# Mutating a minibinder against an Arabidopsis MATH domain

The target is the MATH domain of the Arabidopsis thaliana MATH domain and coiled-coil domain-containing protein At3g58340.

Target sequence: DKKFCWEIKNFSSLNSERCHSVPVVIGDCKWRLVAFPKGYKADYLSLYLEVADFKSLPSGWRRYVKFRACIVNQLSQELSVQQETQRWFDQNAPGWGFENMLLLTELNAKDGGFLVNGQVMIVAEV

Starting binder: MKEEIKELKKIIKEIEDIIEAQYPEEAKEAYKKGERPLQYYIETRPLQKELNELEKELKELEKN

In silico complex, binder last:
């Protein structure tokens, strides 16, 4: 089990529809987080785990992964939002995640604790 | 205005159906739980963006 943190700086200034963490080596491949800061249906932050170099893996590759993600409430840790799933990742589905990770109205709320100094903090455990 | 709202709701429904039809059958139960394959999120994103704009337009019309 590997735990890593992704700090998304300047969150409110992001113009791209998606952003990626730096890849982290876990086992024999590279993994990264993918976020959609403006959401899919425009109401939630969406967050995914992806095998970053999946095209370089041998045909027929599979990885069974327990993925736990937490959007940190930087003012009060007990208000942090966490979701988890256990899934096979393979070449047909090299990424999985949560469309409805956190309401954007809650994420962007002034003094709500999720967006502090322009930064959103995500902790993942793989 | 009544007719415009009705027509917009019809267009929204048509796009929603197109997006849903592009999801593979084996992933549809995960979609009900809000868990998505990233590939299908990416492939449907352009239509979903159009849908998001139409829903904003609908909210503006219903507000007036």
């Amino acid at each position: 089990d590997k735990k890593f943190c992704w700090e998304i700086k300047n969150f409110s200034s992001l113009n791209s529809e998606r952003c990626h963490s730096v890849p982290v080596v876990i086992g024999d491949c590279k993994w990264r987080l993918v976020a959609f800061p403006k959401g899919y249906k425009a109401d939630y932050l969406s967050l995914y785990l992806e095998v970053a170099d999946f095209k370089s893996l041998p045909s027929g590759w599979r990885r069974y992964v327990k993925f736990r993600a937490c959007i940190v409430n930087q003012l009060s840790q007990e208000l942090s939002v966490q979701q988890e799933t256990q899934r096979w990742f393979d070449q047909n589905a090299p990424g999985w995640g949560f469309e409805n990770m956190l309401l954007l109205t809650e994420l962007n709320a002034k003094d709500g604790g999720f967006l502090v100094n322009g930064q959103v903090m995500i902790v993942a455990e793989v | 205005m009544k007719e415009e709202i009705k027509e917009l709701k019809k267009i929204i429904k048509e796009i929603e159906d197109i997006i849903e039809a592009q999801y593979p059958e084996e992933a549809k139960e995960a979609y009900k739980k809000g868990e998505r394959p990233l590939q299908y999120y990416i492939e449907t994103r352009p239509l979903q963006k159009e849908l998001n704009e139409l829903e904003k337009e609908l909210k503006e019309l219903e507000k007036n």

All structures and outcomes here are computed, not measured, with each effect coming from a comparison of modelled interfaces.

## Trial 1: T44F

What does phenylalanine do in the binder's third helix?

Prediction: T44F is computed to be neutral. Neither version settles convincingly on the target, so the starting binder remains the parent sequence.

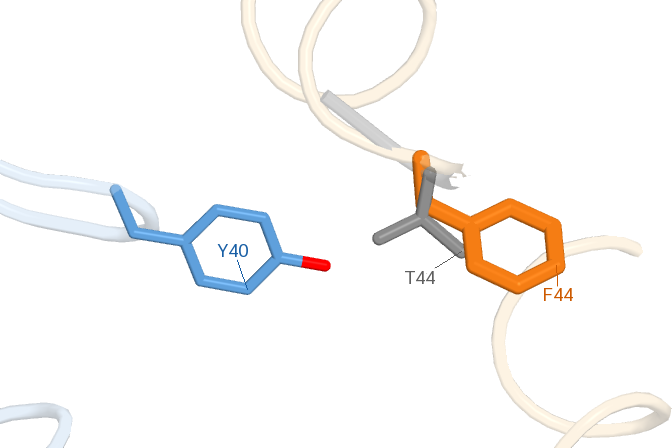
T44F near target Y40, with the old side chain gray, the new one orange and target residues blue. Throughout, dashed lines are the polar contacts of just the one model drawn; the description keeps to bonds found in a majority of the models.

## Trial 2: P37V and Y41E

What happens when the binder's strand and third helix change together?

Prediction: P37V with Y41E gives a predicted gain, and both are kept. A defined binding mode appears: binder V37 rests against target A93 and W96, while binder E41 meets target Y40 and Y48, with a backbone hydrogen bond to the former. Either mutation could be responsible.

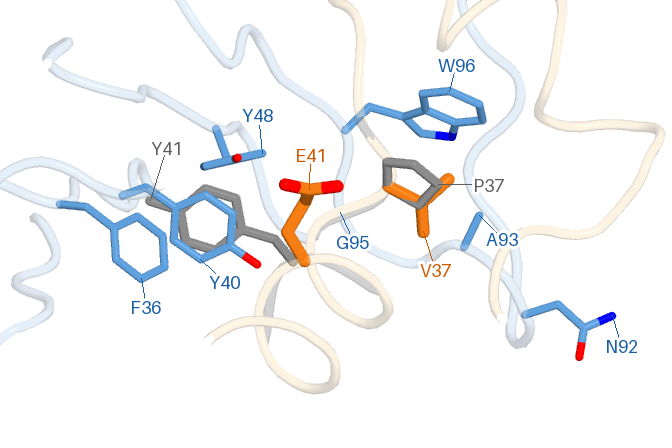
P37V and Y41E among target residues including Y40, Y48, A93 and W96.

## Trial 3: N52D

Does a negative charge farther along the third helix matter?

Prediction: N52D makes little computed difference and is dropped. The asparagine only grazes target Y40, K41 and A42, and the aspartate just Y40, so probably little is at stake.

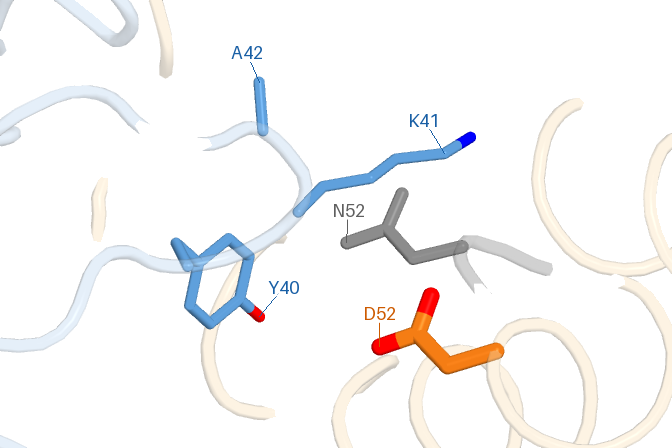
N52D beside target Y40, K41 and A42.

## Trial 4: P46E

How does glutamate compare with proline within the third helix?

Prediction: P46E is predicted to stabilize the complex and joins the parent sequence. Proline has no lasting target contact, and glutamate sits near the like-charged target E17, which cannot explain the gain. Removing proline may instead regularize the helix. Nearby, binder R45 trades a salt bridge with target E17 for a hydrogen bond to target S46.

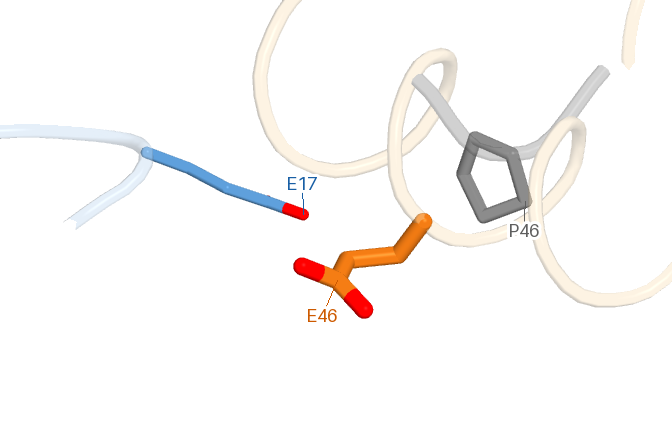
P46E beside target E17.

## Trial 5: A30P and I42E

What follows from placing proline in the second helix and glutamate in the third?

Prediction: A30P with I42E brings a large predicted loss and is discarded. Binder A30 and I42 lie against target W96 and R18, respectively, whereas the mutant has no reliable placement. Proline may distort the helix, though its effect is not isolated.

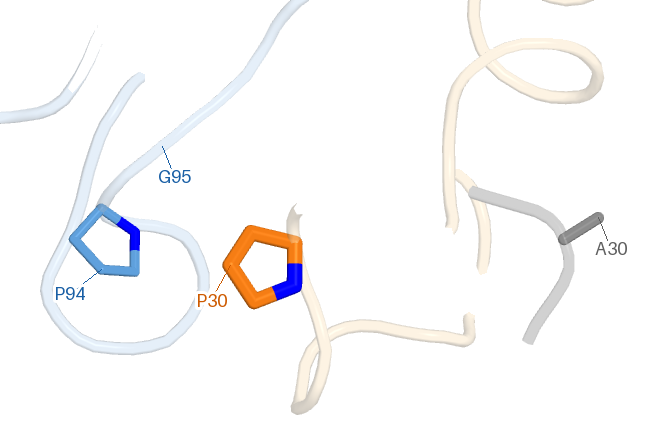
A30P near target P94 and G95, with the old binder overlaid on the new pose.

## Trial 6: L38T

How does a smaller, polar residue fare at the start of the third helix?

Prediction: L38T is computed to be strongly unfavorable, so leucine stays. Binder L38 nestles among target V34, F36, Y48, E50 and G95, and pairs backbones with that glycine. Threonine probably cannot fill this largely hydrophobic site, and docking becomes uncertain.

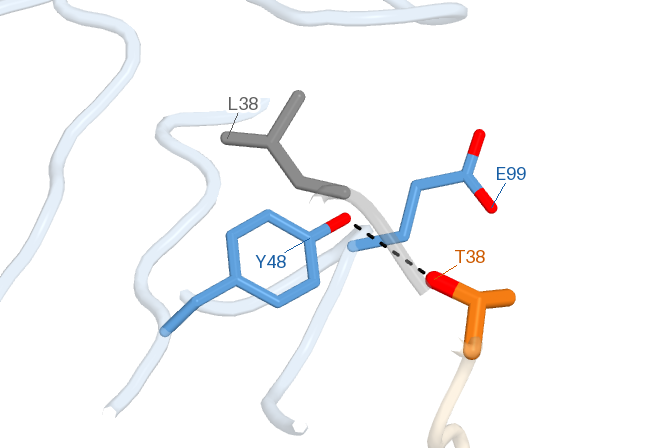
L38T near target Y48 and E99, with the old binder overlaid on the new pose.

## Trial 7: R36V

What if valine replaces the strand's arginine?

Prediction: R36V leaves predicted stability about level and is not adopted. A salt bridge to target E99 disappears, but packing against target Y48 and E99 survives, as does backbone pairing with target G97. The backbone seems to matter more than the charge.

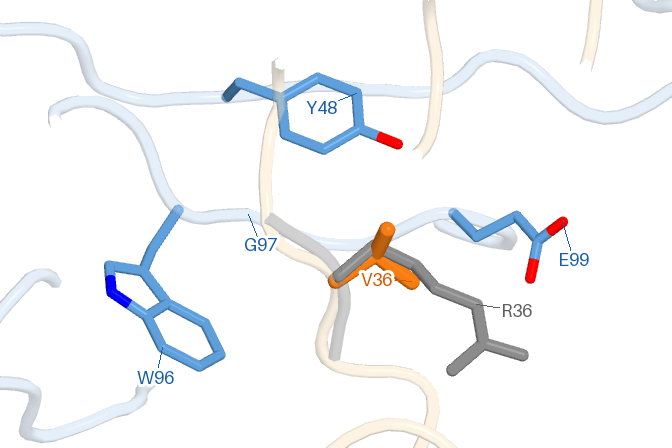
R36V with target Y48, W96, G97 and E99.

## Trial 8: A30M, E35Y and V37K

How do larger side chains affect the second helix and strand?

Prediction: A30M, E35Y and V37K are predicted to destabilize the complex greatly and are rejected. In the parent sequence, A30 and V37 touch target W96, while binder E35 forms a salt bridge with target R87. The mutant finds no clear binding mode, perhaps through crowding or loss of that bridge.

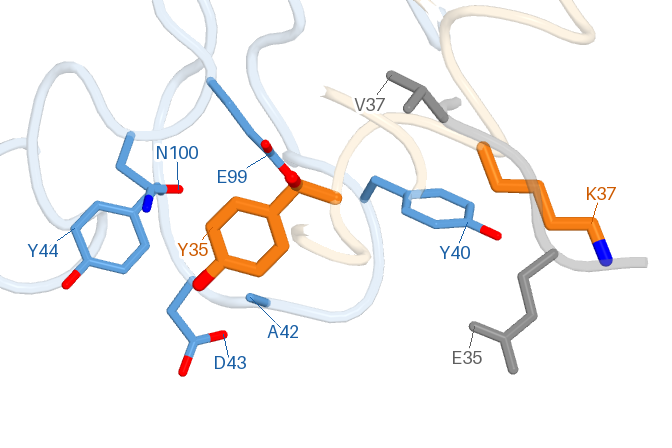
E35Y and V37K near target Y40, D43, Y44 and E99, with the old binder overlaid on the new pose.

## Trial 9: E41Y, R45I and E46S

What comes of removing three charges from the third helix?

Prediction: E41Y, R45I and E46S produce a large predicted loss, and none is kept. Binder E41's contact with target Y48, and binder R45's with target F36, Y40 and S46, give way to an uncertain arrangement. The poorly placed starting binder also has Y41, which suggests a cause without proving it.

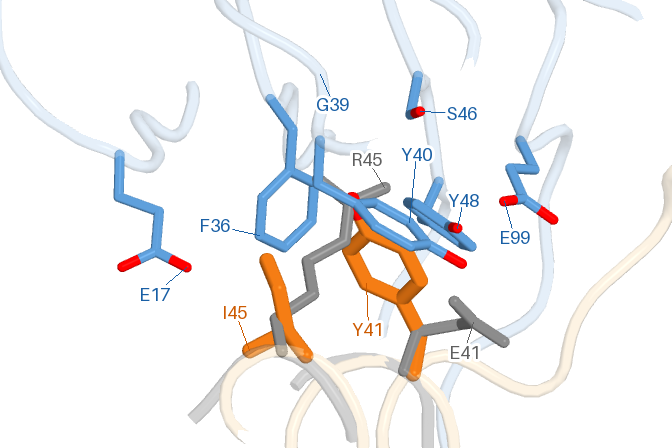
E41Y and R45I among target residues including F36, Y40, S46 and Y48.

## Trial 10: V37W, R45N and Q48E

How does tryptophan in the strand combine with two polar helix substitutions?

Prediction: V37W, R45N and Q48E are computed to be highly unfavorable and are set aside. No dependable docking remains. Tryptophan may crowd valine's spot on target A93 and W96, and asparagine may fall short of target F36 and Y40. Binder Q48's hydrogen bond to target K41 is also at stake.

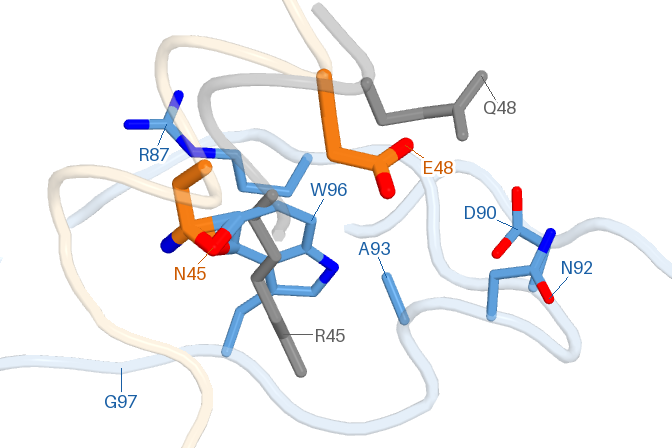
R45N and Q48E near target R87, D90 and W96, with the old binder overlaid on the new pose.

## Trial 11: E35Q and R45W

What happens when an amide and an aromatic ring replace two charged groups?

Prediction: E35Q with R45W yields no clear predicted change, so the parent sequence stands. Binder Q35 hydrogen-bonds to target R87 in place of the salt bridge. Binder W45 retains contact with target F36 and Y40, and exchanges a hydrogen bond to target S46 for one to E17. These trades may offset each other.

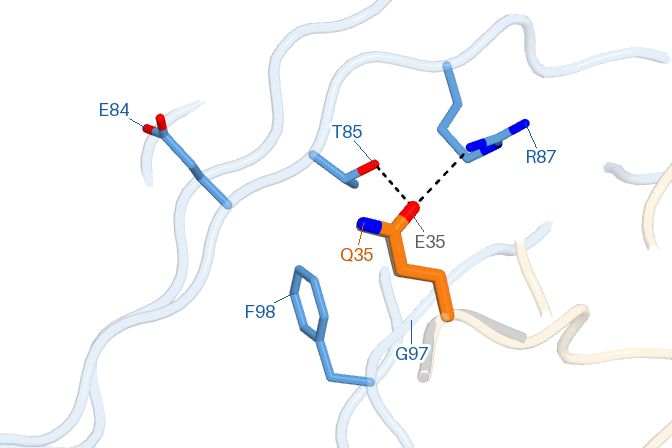
E35Q with target T85, R87 and F98.

## Trial 12: G34Y and I42D

What do tyrosine in the loop and aspartate in the third helix do?

Prediction: G34Y with I42D is predicted to destabilize the complex severely and is discarded. Binder G34 pairs backbones with target E99, and binder I42 leans on target R18, but the mutant lacks a settled position. The loop may need glycine's flexibility, although both acidic replacements of I42 also accompany large losses.

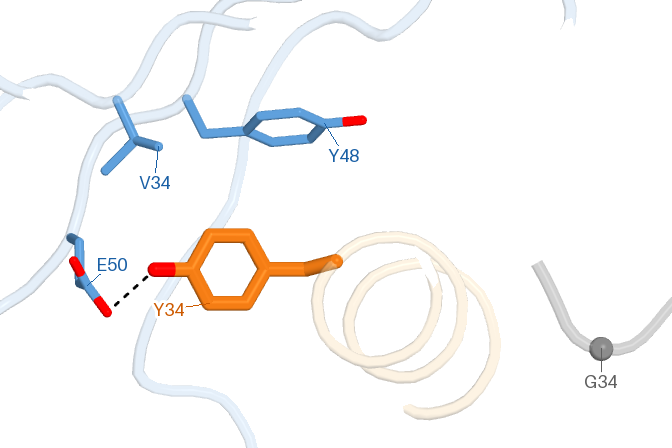
G34Y near target V34, Y48 and E50, with the old binder overlaid on the new pose.

## Trial 13: A30Y

How does tyrosine fare at position 30 of the second helix?

Prediction: A large predicted loss follows A30Y, so alanine stays. Binder A30 already touches target W96, and with tyrosine the binder cannot be placed reliably. There is probably room only for a small residue.

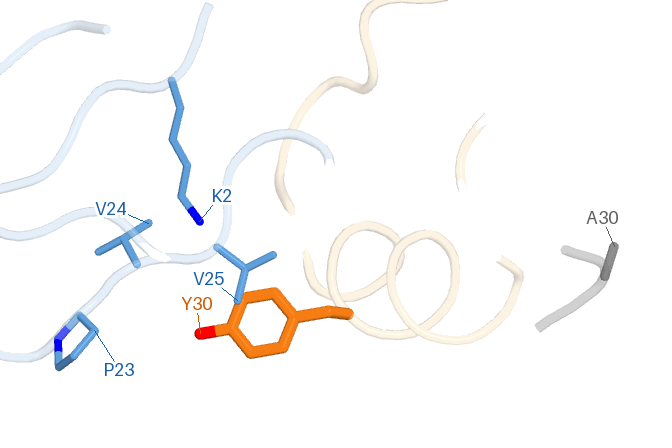
A30Y near target K2, P23, V24 and V25, with the old binder overlaid on the new pose.

## Trial 14: A27Y

How does the same substitution fare one helical turn earlier?

Prediction: A27Y is computed to be favorable and enters the parent sequence. Alanine makes no consistent target contact, whereas tyrosine reaches target A93 and W96, apparently filling vacant space. Binder E41 also gains hydrogen bonds to target Y40 and Y48.

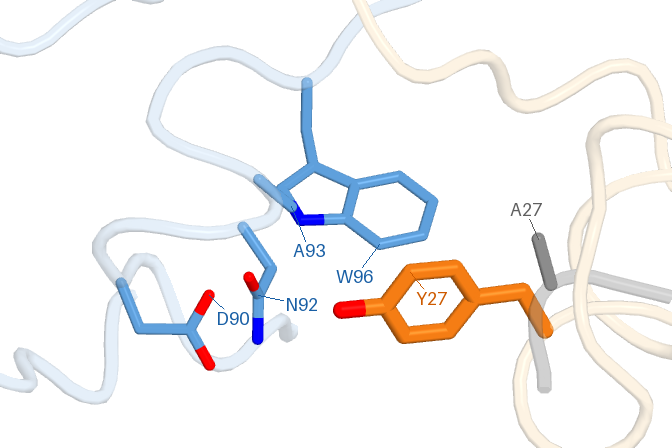
A27Y with target D90, N92, A93 and W96.

## Trial 15: Y27W and E35Q

What about a larger ring there, together with glutamine in the strand?

Prediction: Y27W with E35Q gives a predicted loss and is dropped. Binder W27 still covers target A93 and W96, but the salt bridge to target R87 becomes a hydrogen bond, and binder E41 loses contact with target Y40. Neither mutation is tested alone, so the cause stays open.

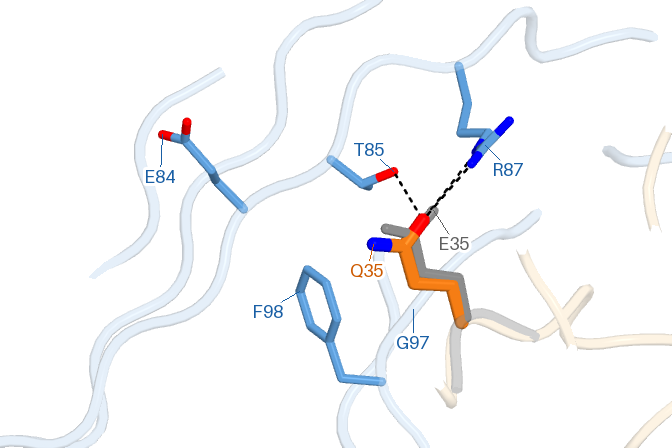
E35Q beside target T85, R87 and F98.

## Trial 16: R36V

What does valine do in the strand now that binder Y27 is present?

Prediction: R36V is again computed to be neutral, and arginine stays. Backbone pairing with target G97 persists, while new packing against target Y48 may compensate for the lost salt bridge to target E99.

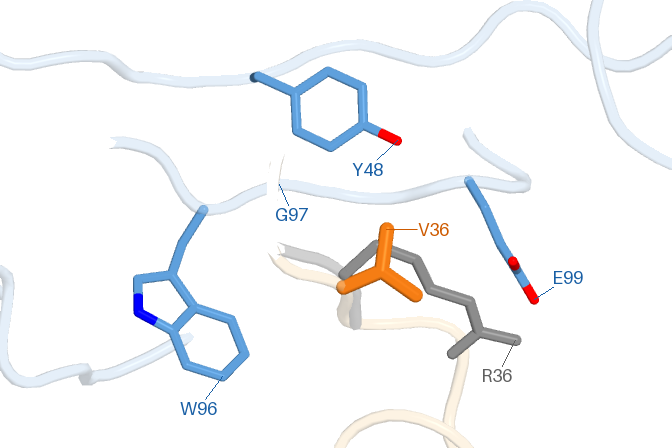
R36V beside target Y48, W96, G97 and E99.

## Trial 17: A30I, Y40T and E41W

What results from resizing three side chains across two binder helices?

Prediction: A30I, Y40T and E41W cause a steep predicted loss and are rejected. The binding mode becomes unclear. Binder Y40 only brushes target N92, so likelier causes are isoleucine crowding target W96, or tryptophan disrupting binder E41's hydrogen bonds to target Y40 and Y48.

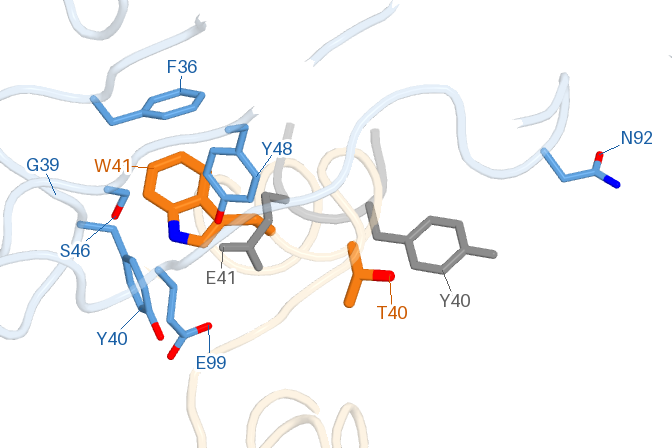
Binder mutations Y40T and E41W near target F36, Y40, Y48 and N92.

## Trial 18: V37P, R45Y and N64Q

What if proline returns to the strand alongside a helix tyrosine and a terminal glutamine?

Prediction: V37P, R45Y and N64Q are computed to be unfavorable and are not retained. Proline keeps valine's contact with target W96 but not A93. Binder Y45 adds packing against target F36, yet both binder positions 45 and 49 lose salt bridges to target E17. Binder E41 also loses its backbone hydrogen bond to target Y40. Binder position 64 has no lasting contact either way.

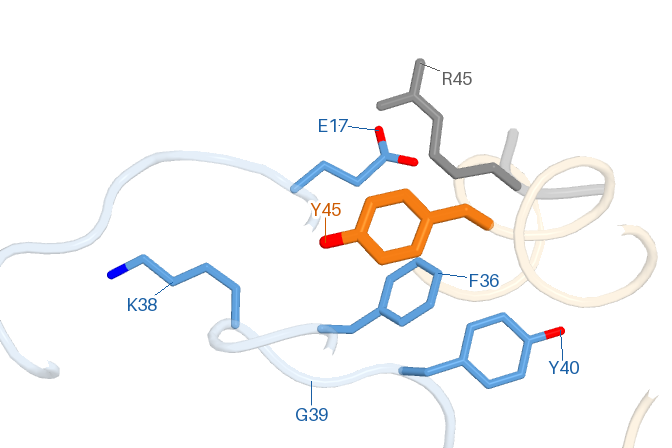
R45Y with target E17, F36 and Y40.

## Trial 19: V37P, T44M and R45Y

How do the same proline and tyrosine fare with methionine in the third helix?

Prediction: V37P, T44M and R45Y are predicted to stabilize the complex, and all are kept. Binder P37 and Y45 pack as in trial 18, while M44 merely skims target Y40, to which threonine hydrogen-bonds. Binder E41 now keeps its backbone hydrogen bond, and binder K49 gains a bond to the backbone of target K38. The reversal points to adding T44M or omitting N64Q, but methionine's own contacts do not explain it.

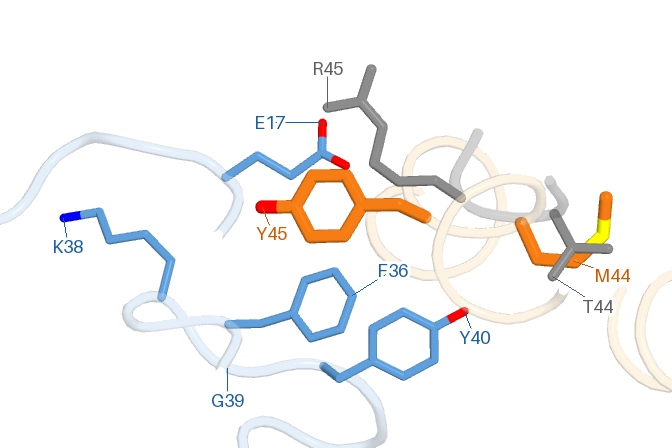
T44M and R45Y with target E17, F36, K38, G39 and Y40.

## The resulting design

The best design carries A27Y, Y41E, T44M, R45Y and P46E, with position 37 back to proline. It shows a large predicted gain over the start, with moderate confidence in the modelled interface.

Final sequence: MKEEIKELKKIIKEIEDIIEAQYPEEYKEAYKKGERPLQYEIEMYELQKELNELEKELKELEKN

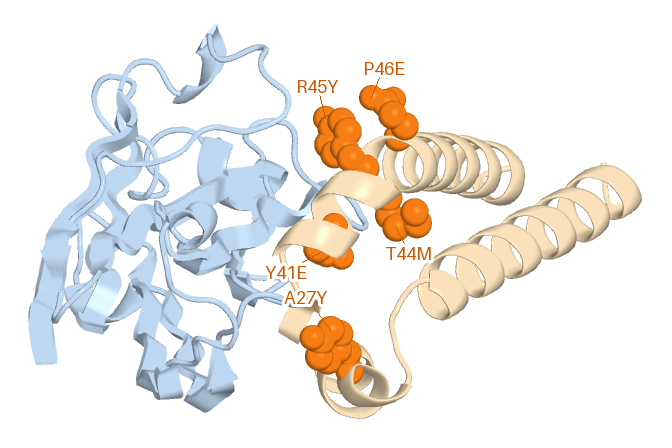
The final complex, with the target pale blue, the binder pale orange and side chains that differ from the start as orange spheres.

## What this target wants from a binder

The predictions favor a binder whose backbone at G34, R36 and L38 pairs with target E99, G97 and G95, respectively. Leucine at binder position 38 also fills the site around target V34, F36 and Y48, while position 36 accepts arginine or valine. Against target W96, they favor a small alanine at binder position 30, a longer-reaching tyrosine at 27, and valine or proline at 37.

Less directly, they support glutamate at binder position 41 and tyrosine at 45 against the target's aromatic F36, Y40 and Y48 patch, with glutamate at 35 facing target R87. At binder position 46, glutamate is preferred to proline despite the nearby negative charge.

The clearest things to avoid are threonine at binder position 38 and bulk at 30. Aromatics at 34 or 41, large residues at 37 and acids at 42 also accompany large predicted losses, though only in combination with other mutations.